# A nanobody against a helix-turn-helix protein

A histidine on a helix sits amid this binding site, with arginines to one side and phenylalanines nearby. The target is a helix-turn-helix domain-containing protein from the Rhizobium/Agrobacterium group. Every structure and binding outcome here comes from computer prediction, not measurement.

Target sequence: MGSGPLSLKTVHTPIGDIGMPNNTETPDTQIDLIWGAEEIAKVIGRSARVTFHLLTTGALPARKVGGRWVIERSKLIAFFTGSAS

Starting nanobody: QVQLQESGGGLVQAGGSLRLSCAVSGSGILVNIMGWYRQAPGKQREFVASINYGGSTKYRDSVKGRFTISRDNAKNTVYLQMNSLKPEDTAVYYCNADIISLTDRDDIDHYWGQGTQVTVSS

The two are predicted to dock like this:
């Protein structure tokens, strides 16, 4: 929100002016899923080993879909901010 | 340092009840799976019950229906409600916890408590 557009093309500004369409690239009210234990590990800053352990022991609010772990980004973040004390 | 402290053991008549507690202390940790094991004199330590962070439980067949495991994640404490106790439940009960560091990106440890004696007399 408070950050200016970074680019002229890959980002949020149309044509010749900053009068960008009010695009957001990933609205936080839409589904924002993280697929795979390695991608989840990157988000939480833990090794793949620890992350897989958390997933397989049922600690994280994730689901296994088609043999792959998936979790909504907001739920993953809330888990650690809610359990950090 | 991480410490597990059991309490609630004691002497009880057959048919009676006891409630064991195990509190995990330590900073910068996530307490994952918690559980109870027991060891009678001359026997190997055996699984009694476990509960994962989300509340899913497992029980040894011989205690199903008599024992109930529960946890309070805010207190990092696990409980074992033991009803309809029998002399064969006599043992030292050990708390066990699967602990993950919140400050080390690659650290998983398992800790045991010191044990609490449960004696069931006929």
């Amino acid at each position: 929100m408070g950050s200016g557009p970074l680019s002229l093309k890959t980002v949020h500004t149309p044509i010749g002016d900053i009068g960008m369409p009010n695009n957001t690239e990933t609205p936080d009210t839409q589904i924002d899923l993280i697929w795979g234990a390695e991608e989840i590990a990157k988000v939480i800053g833990r090794s793949a080993r620890v992350t897989f352990h958390l997933l397989t022991t049922g600690a994280l609010p994730a689901r296994k879909v088609g043999g792959r772990w998936v979790i909504e980004r907001s739920k993953l973040i809330a888990f650690f901010t809610g359990s950090a004390s | 340092q991480v410490q597990l402290q059991e309490s609630g053991g004691g002497l009880v008549q057959a048919g009676g009840s006891l409630r064991l507690s195990c509190a995990v202390s330590g900073s910068g940790i996530l307490v994952n799976i918690m559980g109870w094991y027991r060891q009678a004199p001359g026997k190997q330590r055996e699984f009694v019950a476990s509960i994962n962070y989300g509340g899913s439980t497992k029980y040894r067949d011989s205690v199903k229906g008599r024992f109930t495991i529960s946890r309070d994640n805010a207190k990092n404490t696990v409980y074992l409600q033991m009803n309809s106790l029998k002399p064969e439940d006599t043992a030292v009960y050990y708390c066990n916890a699967d602990i993950i560091s919140l400050t080390d990106r690659d650290d998983i440890d398992h800790y045991w408590g010191q044990g609490t004696q449960v004696t069931v007399s006929s």

Numbering runs sequentially along each chain, without an antibody scheme. Replacements are always in the binder, and each design is built on, and compared with, the best design so far.

## The CDR3 loop

Problem: Binder R105 lies against target G45 and R46 and hydrogen-bonds to S47 through its backbone. What does R105→F do?

Solution: The design holds level in silico and is not kept. F105 finds no lasting contact, binder L102 leaves target F80, and binder D106 loses its salt bridge to target R49. The contacts do not explain the tie.

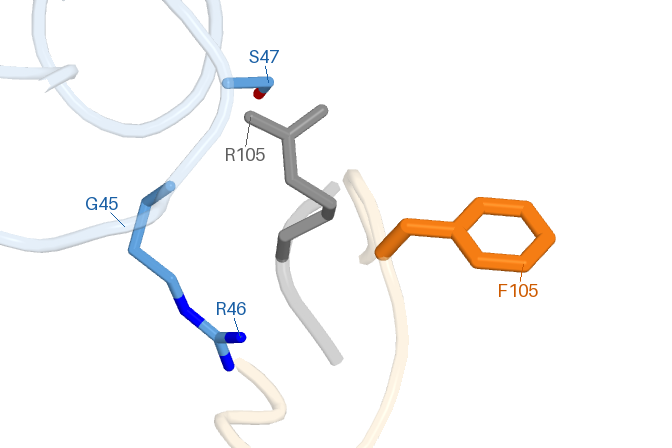
R105→F near target G45, R46 and S47, with the old side chain gray, the new one orange and target residues blue. Dashes in these pictures mark polar contacts in a single prediction; the text goes by what most predictions agree on, which may be fewer bonds.

Problem: Binder I108 rests on target V50 and H53. What if I108→S accompanies R105→A, at the arginine beside target S47?

Solution: The pair underperforms heavily in silico, with no reliable placement on the target. Serine probably covers V50 poorly, but the replacements are not tested apart.

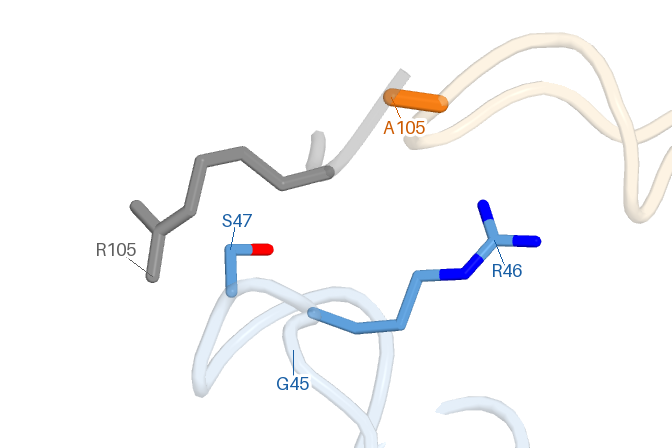
R105→A near target G45, R46 and S47.

Problem: At those same contacts, how does R105→L fare with I108→S?

Solution: Again the design underperforms by a wide margin in silico, and its position is uncertain. A larger hydrophobic residue at 105 brings no rescue, which casts suspicion on the shared serine.

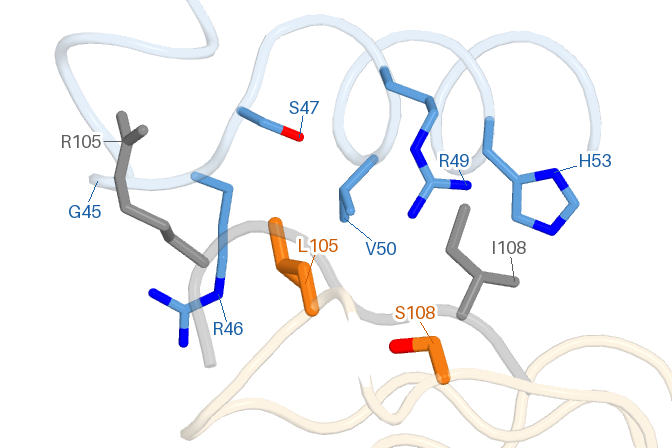
R105→L and I108→S overlaid on the earlier pose, near target R46, S47, V50 and H53.

Problem: Binder D106 hydrogen-bonds to target S47 and forms a salt bridge with R49. What follows from D106→Y?

Solution: It underperforms badly in silico, and no dependable pose emerges. A bulky, neutral ring likely cannot replace a compact carboxylate between a hydroxyl and a positive charge.

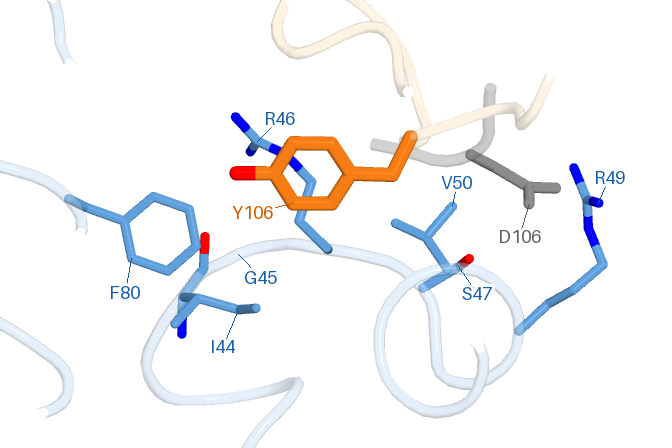
D106→Y overlaid on the earlier pose, near target S47 and R49.

## Around target T57, H53 and R46

Problem: In CDR1, binder N32 hydrogen-bonds to target T57, while I100 in CDR3 touches target H53 and L54. What about N32→F with I100→F?

Solution: In silico, the design underperforms severely and cannot be placed reliably. Phenylalanine lacks the amide's bonding groups, and either ring might crowd the helix.

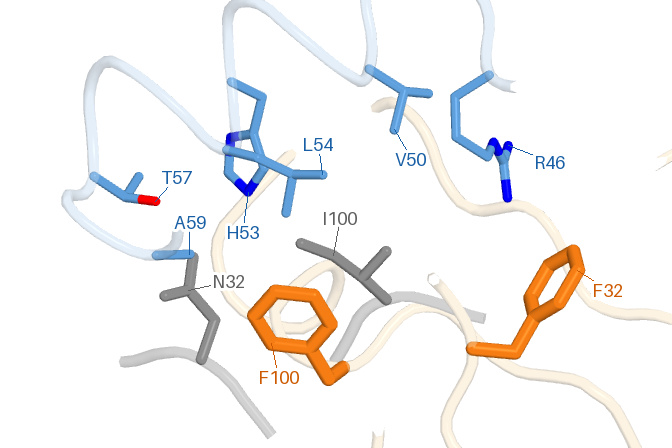
N32→F and I100→F near target H53, L54 and T57.

Problem: How does N32→H alone, at the partner of target T57, compare?

Solution: It too underperforms sharply in silico, leaving the pose unresolved. Histidine can hydrogen-bond, so the size and geometry of asparagine seem to matter as well as its polarity.

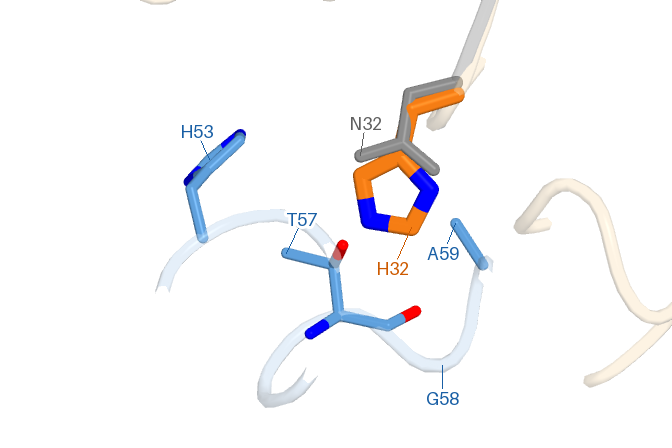
N32→H overlaid on the earlier pose, near target T57.

Problem: In CDR2, binder N52 hydrogen-bonds to the backbone of target T57. What is the effect of N52→T?

Solution: The design underperforms in silico and lacks a trustworthy pose. Threonine's hydroxyl sits closer to the main chain and may not reach as the amide does.

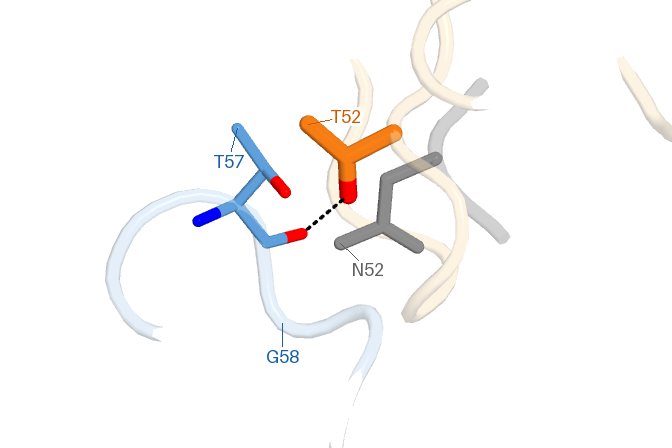
N52→T near target T57 and G58.

Problem: Binder L102 touches target F80 and makes a backbone hydrogen bond to R46, which R105 also contacts. What do L102→Y and R105→K do?

Solution: Together they underperform in silico, without a settled pose. Lysine preserves the charge, so tyrosine's bulk is a plausible cause, though not an isolated one.

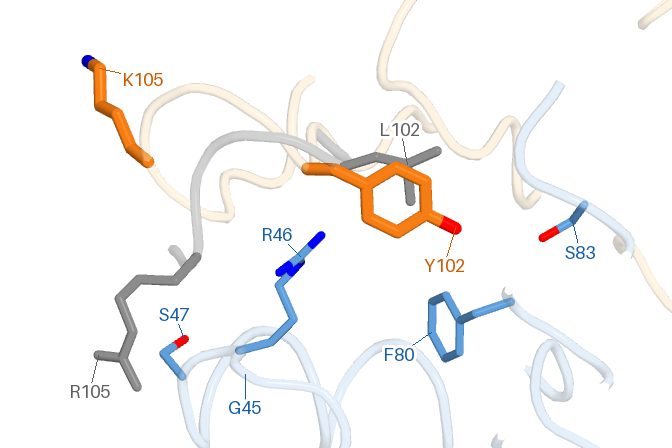
L102→Y and R105→K overlaid on the earlier pose, near target R46, S47 and F80.

Problem: Binder D98 lies against target H53 and hydrogen-bonds to it. What happens with D98→S?

Solution: This design underperforms greatly in silico, and its docking is unclear. Short, neutral serine is probably a poorer partner for the histidine than a carboxylate.

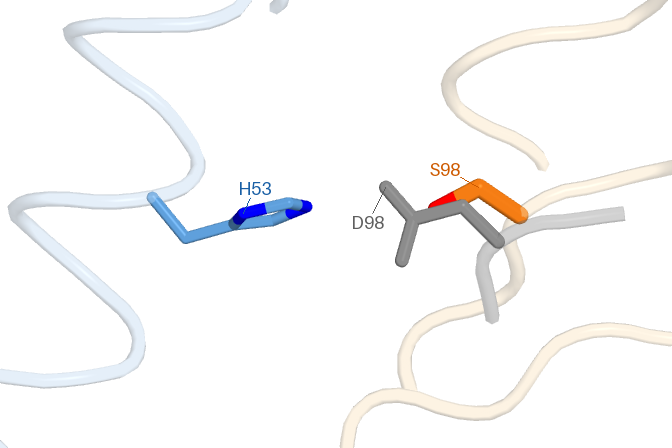
D98→S near target H53.

Problem: Binder D107 only grazes target R49 and V50. How does D107→S fare alongside N52→H, at the bond to the target T57 backbone?

Solution: The combination underperforms in silico, with no convincing pose. A ring may fit the backbone bond poorly, although D107→S could also contribute.

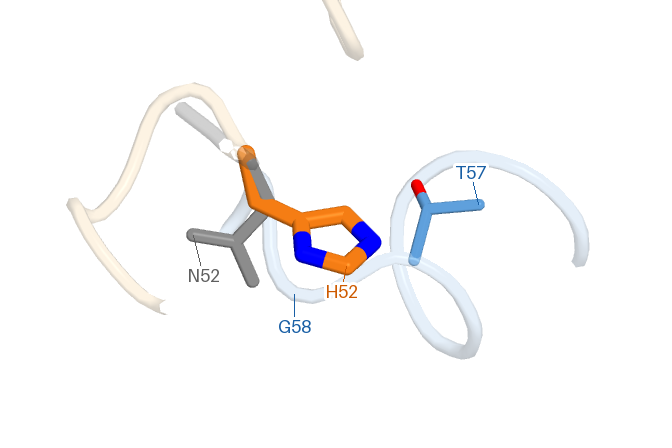
N52→H overlaid on the earlier pose, near target T57 and G58.

Problem: What if N52→L, at the same bond, is paired with L102→I, beside target F80?

Solution: The result underperforms in silico and has no secure placement. Leucine resembles asparagine in shape but its side chain cannot hydrogen-bond. Isoleucine's different branching may also matter.

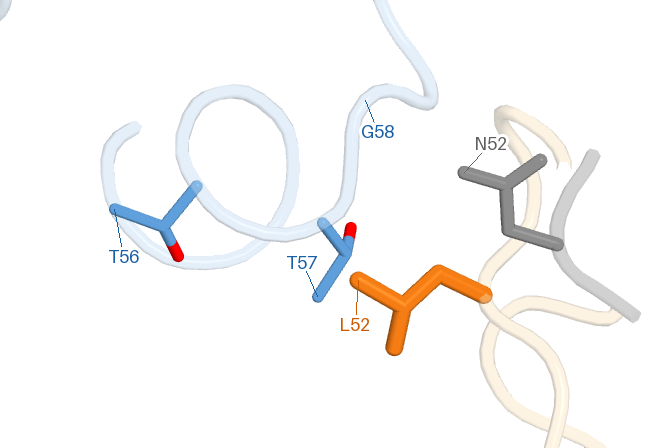
N52→L near target T56, T57 and G58.

## The margins of the site

Problem: Binder D104 brushes target R46, as D107 does R49 and V50. What comes of D104→E with D107→Y?

Solution: The pair outperforms in silico, and both are carried forward. Binder E104 and S101 gain backbone hydrogen bonds to target R46, while Y107 stays peripheral. Binder I100 loses contact with target H53 and L54, and R105 with R46. The loop may settle more favorably around R46, but neither replacement earns sole credit.

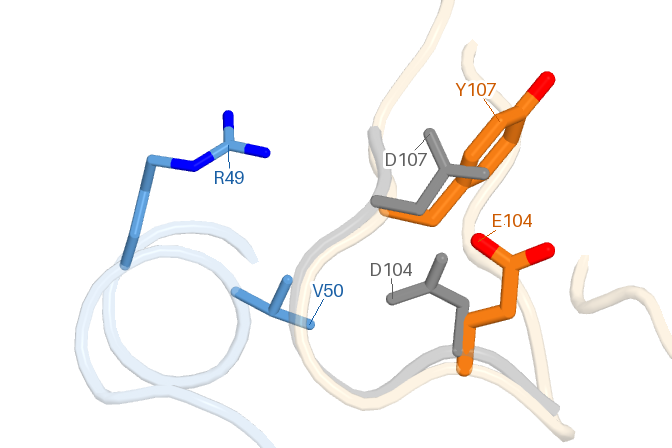
D104→E and D107→Y, with target R49 and V50.

Problem: In CDR2, binder Y53 rests on target A59 and F79, and binder G54 skims target G58. How do Y53→L and G54→N perform?

Solution: This design outperforms in silico and becomes the best design so far. Binder L53 keeps the tyrosine's contacts, N54 hydrogen-bonds to the target G58 backbone, and I100 regains target L54. Leucine appears sufficient for this hydrophobic patch, and asparagine adds a polar group that glycine lacks; their separate effects are unknown.

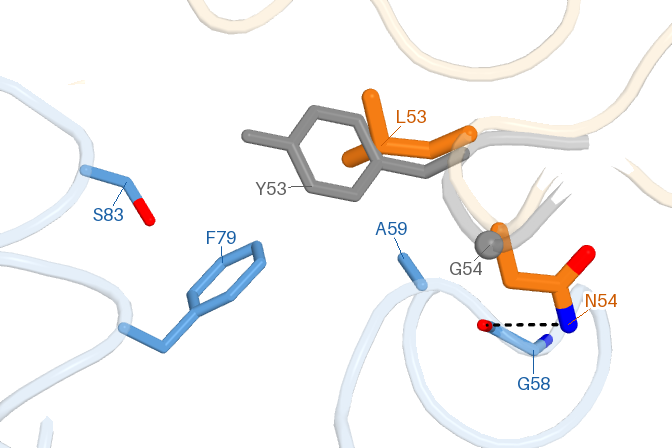
Y53→L and G54→N near target G58, A59 and F79.

## Around target F79, F80 and H53

Problem: In CDR1, binder L30 leans on target F79, while R105 now contacts target R46 and S47. What do L30→I and R105→F do?

Solution: They underperform by a large margin in silico. I30 only grazes target L54, F79 and F80, and F105 holds no stable contact. Binder D106 switches its salt bridge from target R49 to R46, S101 loses its bond to R46, L102 trades F80 for R46, and I100 regains H53. Since R105→F was neutral earlier, isoleucine is suspect, though the background has changed.

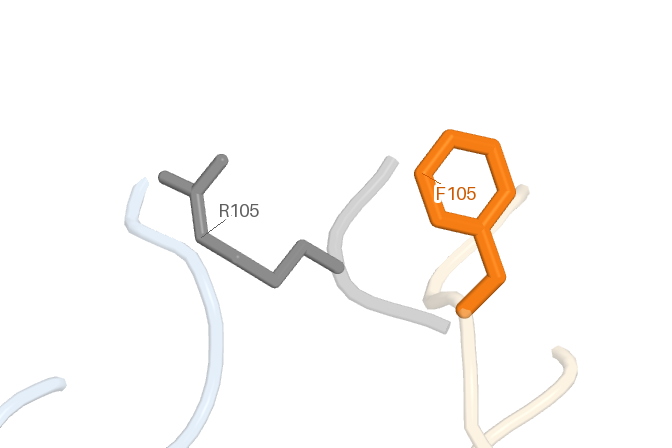
R105→F with the earlier binder laid onto the new pose, and no target residue close enough to draw.

Problem: What about L30→Q alone, at the contact with target F79?

Solution: It underperforms steeply in silico, and the pose becomes uncertain. A polar amide likely suits the aromatic surface poorly; given the isoleucine design, leucine's shape may count too.

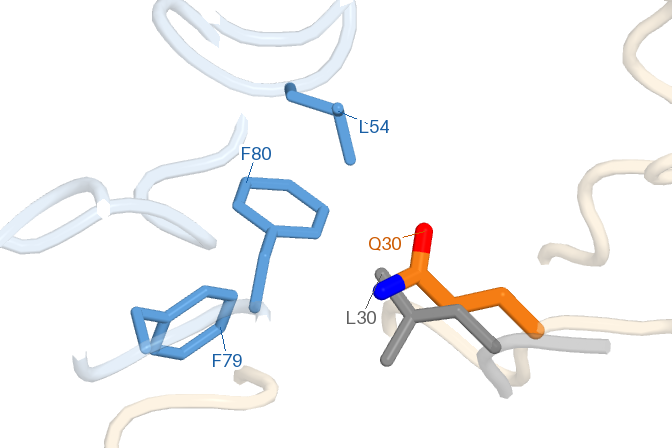
L30→Q near target L54, F79 and F80.

Problem: Binder L102 meets target R46 and F80, and D106 bonds to target S47 and R49. What results from L102→Q with D106→N?

Solution: In silico the design underperforms markedly, with no firm pose. One replacement puts a polar group by F80 and the other removes the charge facing R49; either could be responsible.

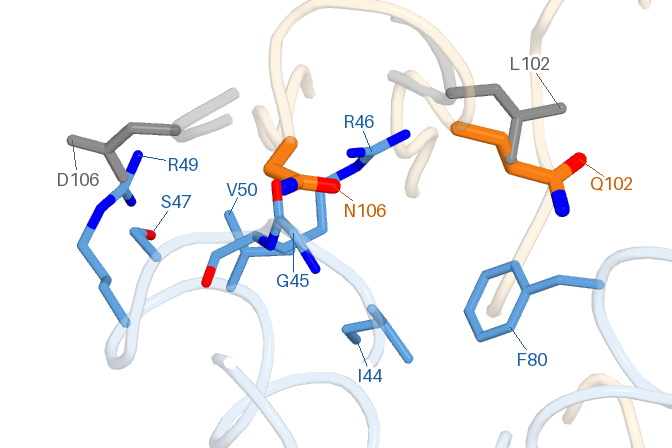
L102→Q and D106→N overlaid on the earlier pose, near target R46, S47, R49 and F80.

Problem: Binder D98 still touches and hydrogen-bonds to target H53. What does D98→E do?

Solution: It outperforms in silico and is kept. E98 makes the same kinds of contact, so these alone do not explain the gain. Its longer arm may present the carboxylate more comfortably, consistent with the poor showing of serine.

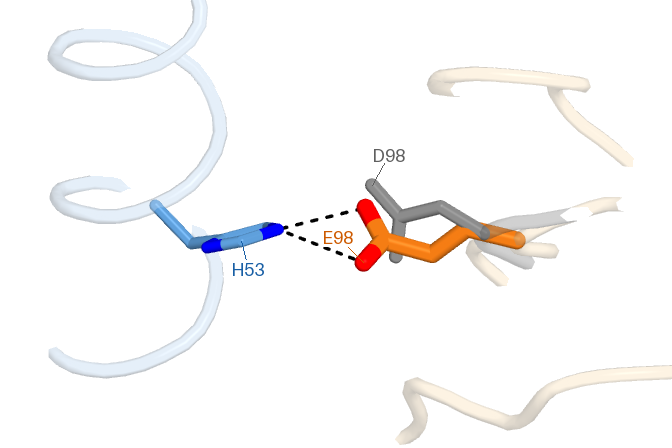
D98→E near target H53.

## What the target wants

The best design overall carries Y53→L, G54→N, D98→E, D104→E and D107→Y. It far outperforms the starting nanobody in silico, although its predicted interface is only moderately confident.

Final nanobody: QVQLQESGGGLVQAGGSLRLSCAVSGSGILVNIMGWYRQAPGKQREFVASINLNGSTKYRDSVKGRFTISRDNAKNTVYLQMNSLKPEDTAVYYCNAEIISLTERDYIDHYWGQGTQVTVSS

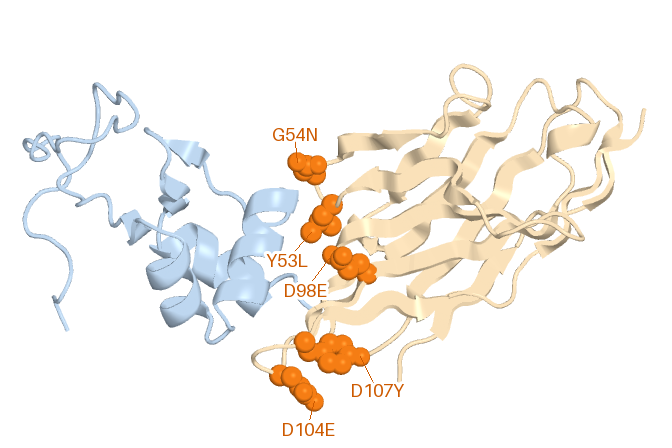
The final complex, with the target pale blue, the binder pale orange and the changed side chains as orange spheres.

The predictions favor carboxylates at binder 98, preferably glutamate, facing target H53, and at 106, where aspartate meets target S47 and R49. Target T57 appears to want asparagines at binder 32 and 52. Binder S101, L102 and E104 hold target R46 through backbone hydrogen bonds, while the R105 side chain seems more negotiable.

Aliphatic side chains suit the hydrophobic surface: binder L30 and L53 at target F79, L102 at F80, I100 at target L54, and I108 at V50, though several are tested only in pairs. Binder N54 and Y107 arrive in favored pairs, but N54 ends up simply resting against target G58, so its hydrogen bond is doubtful.

The predictions argue against rings at binder 32 or 106, swapping out N52, losing the acid at 98 or 106, and putting polar residues on the hydrophobic contacts.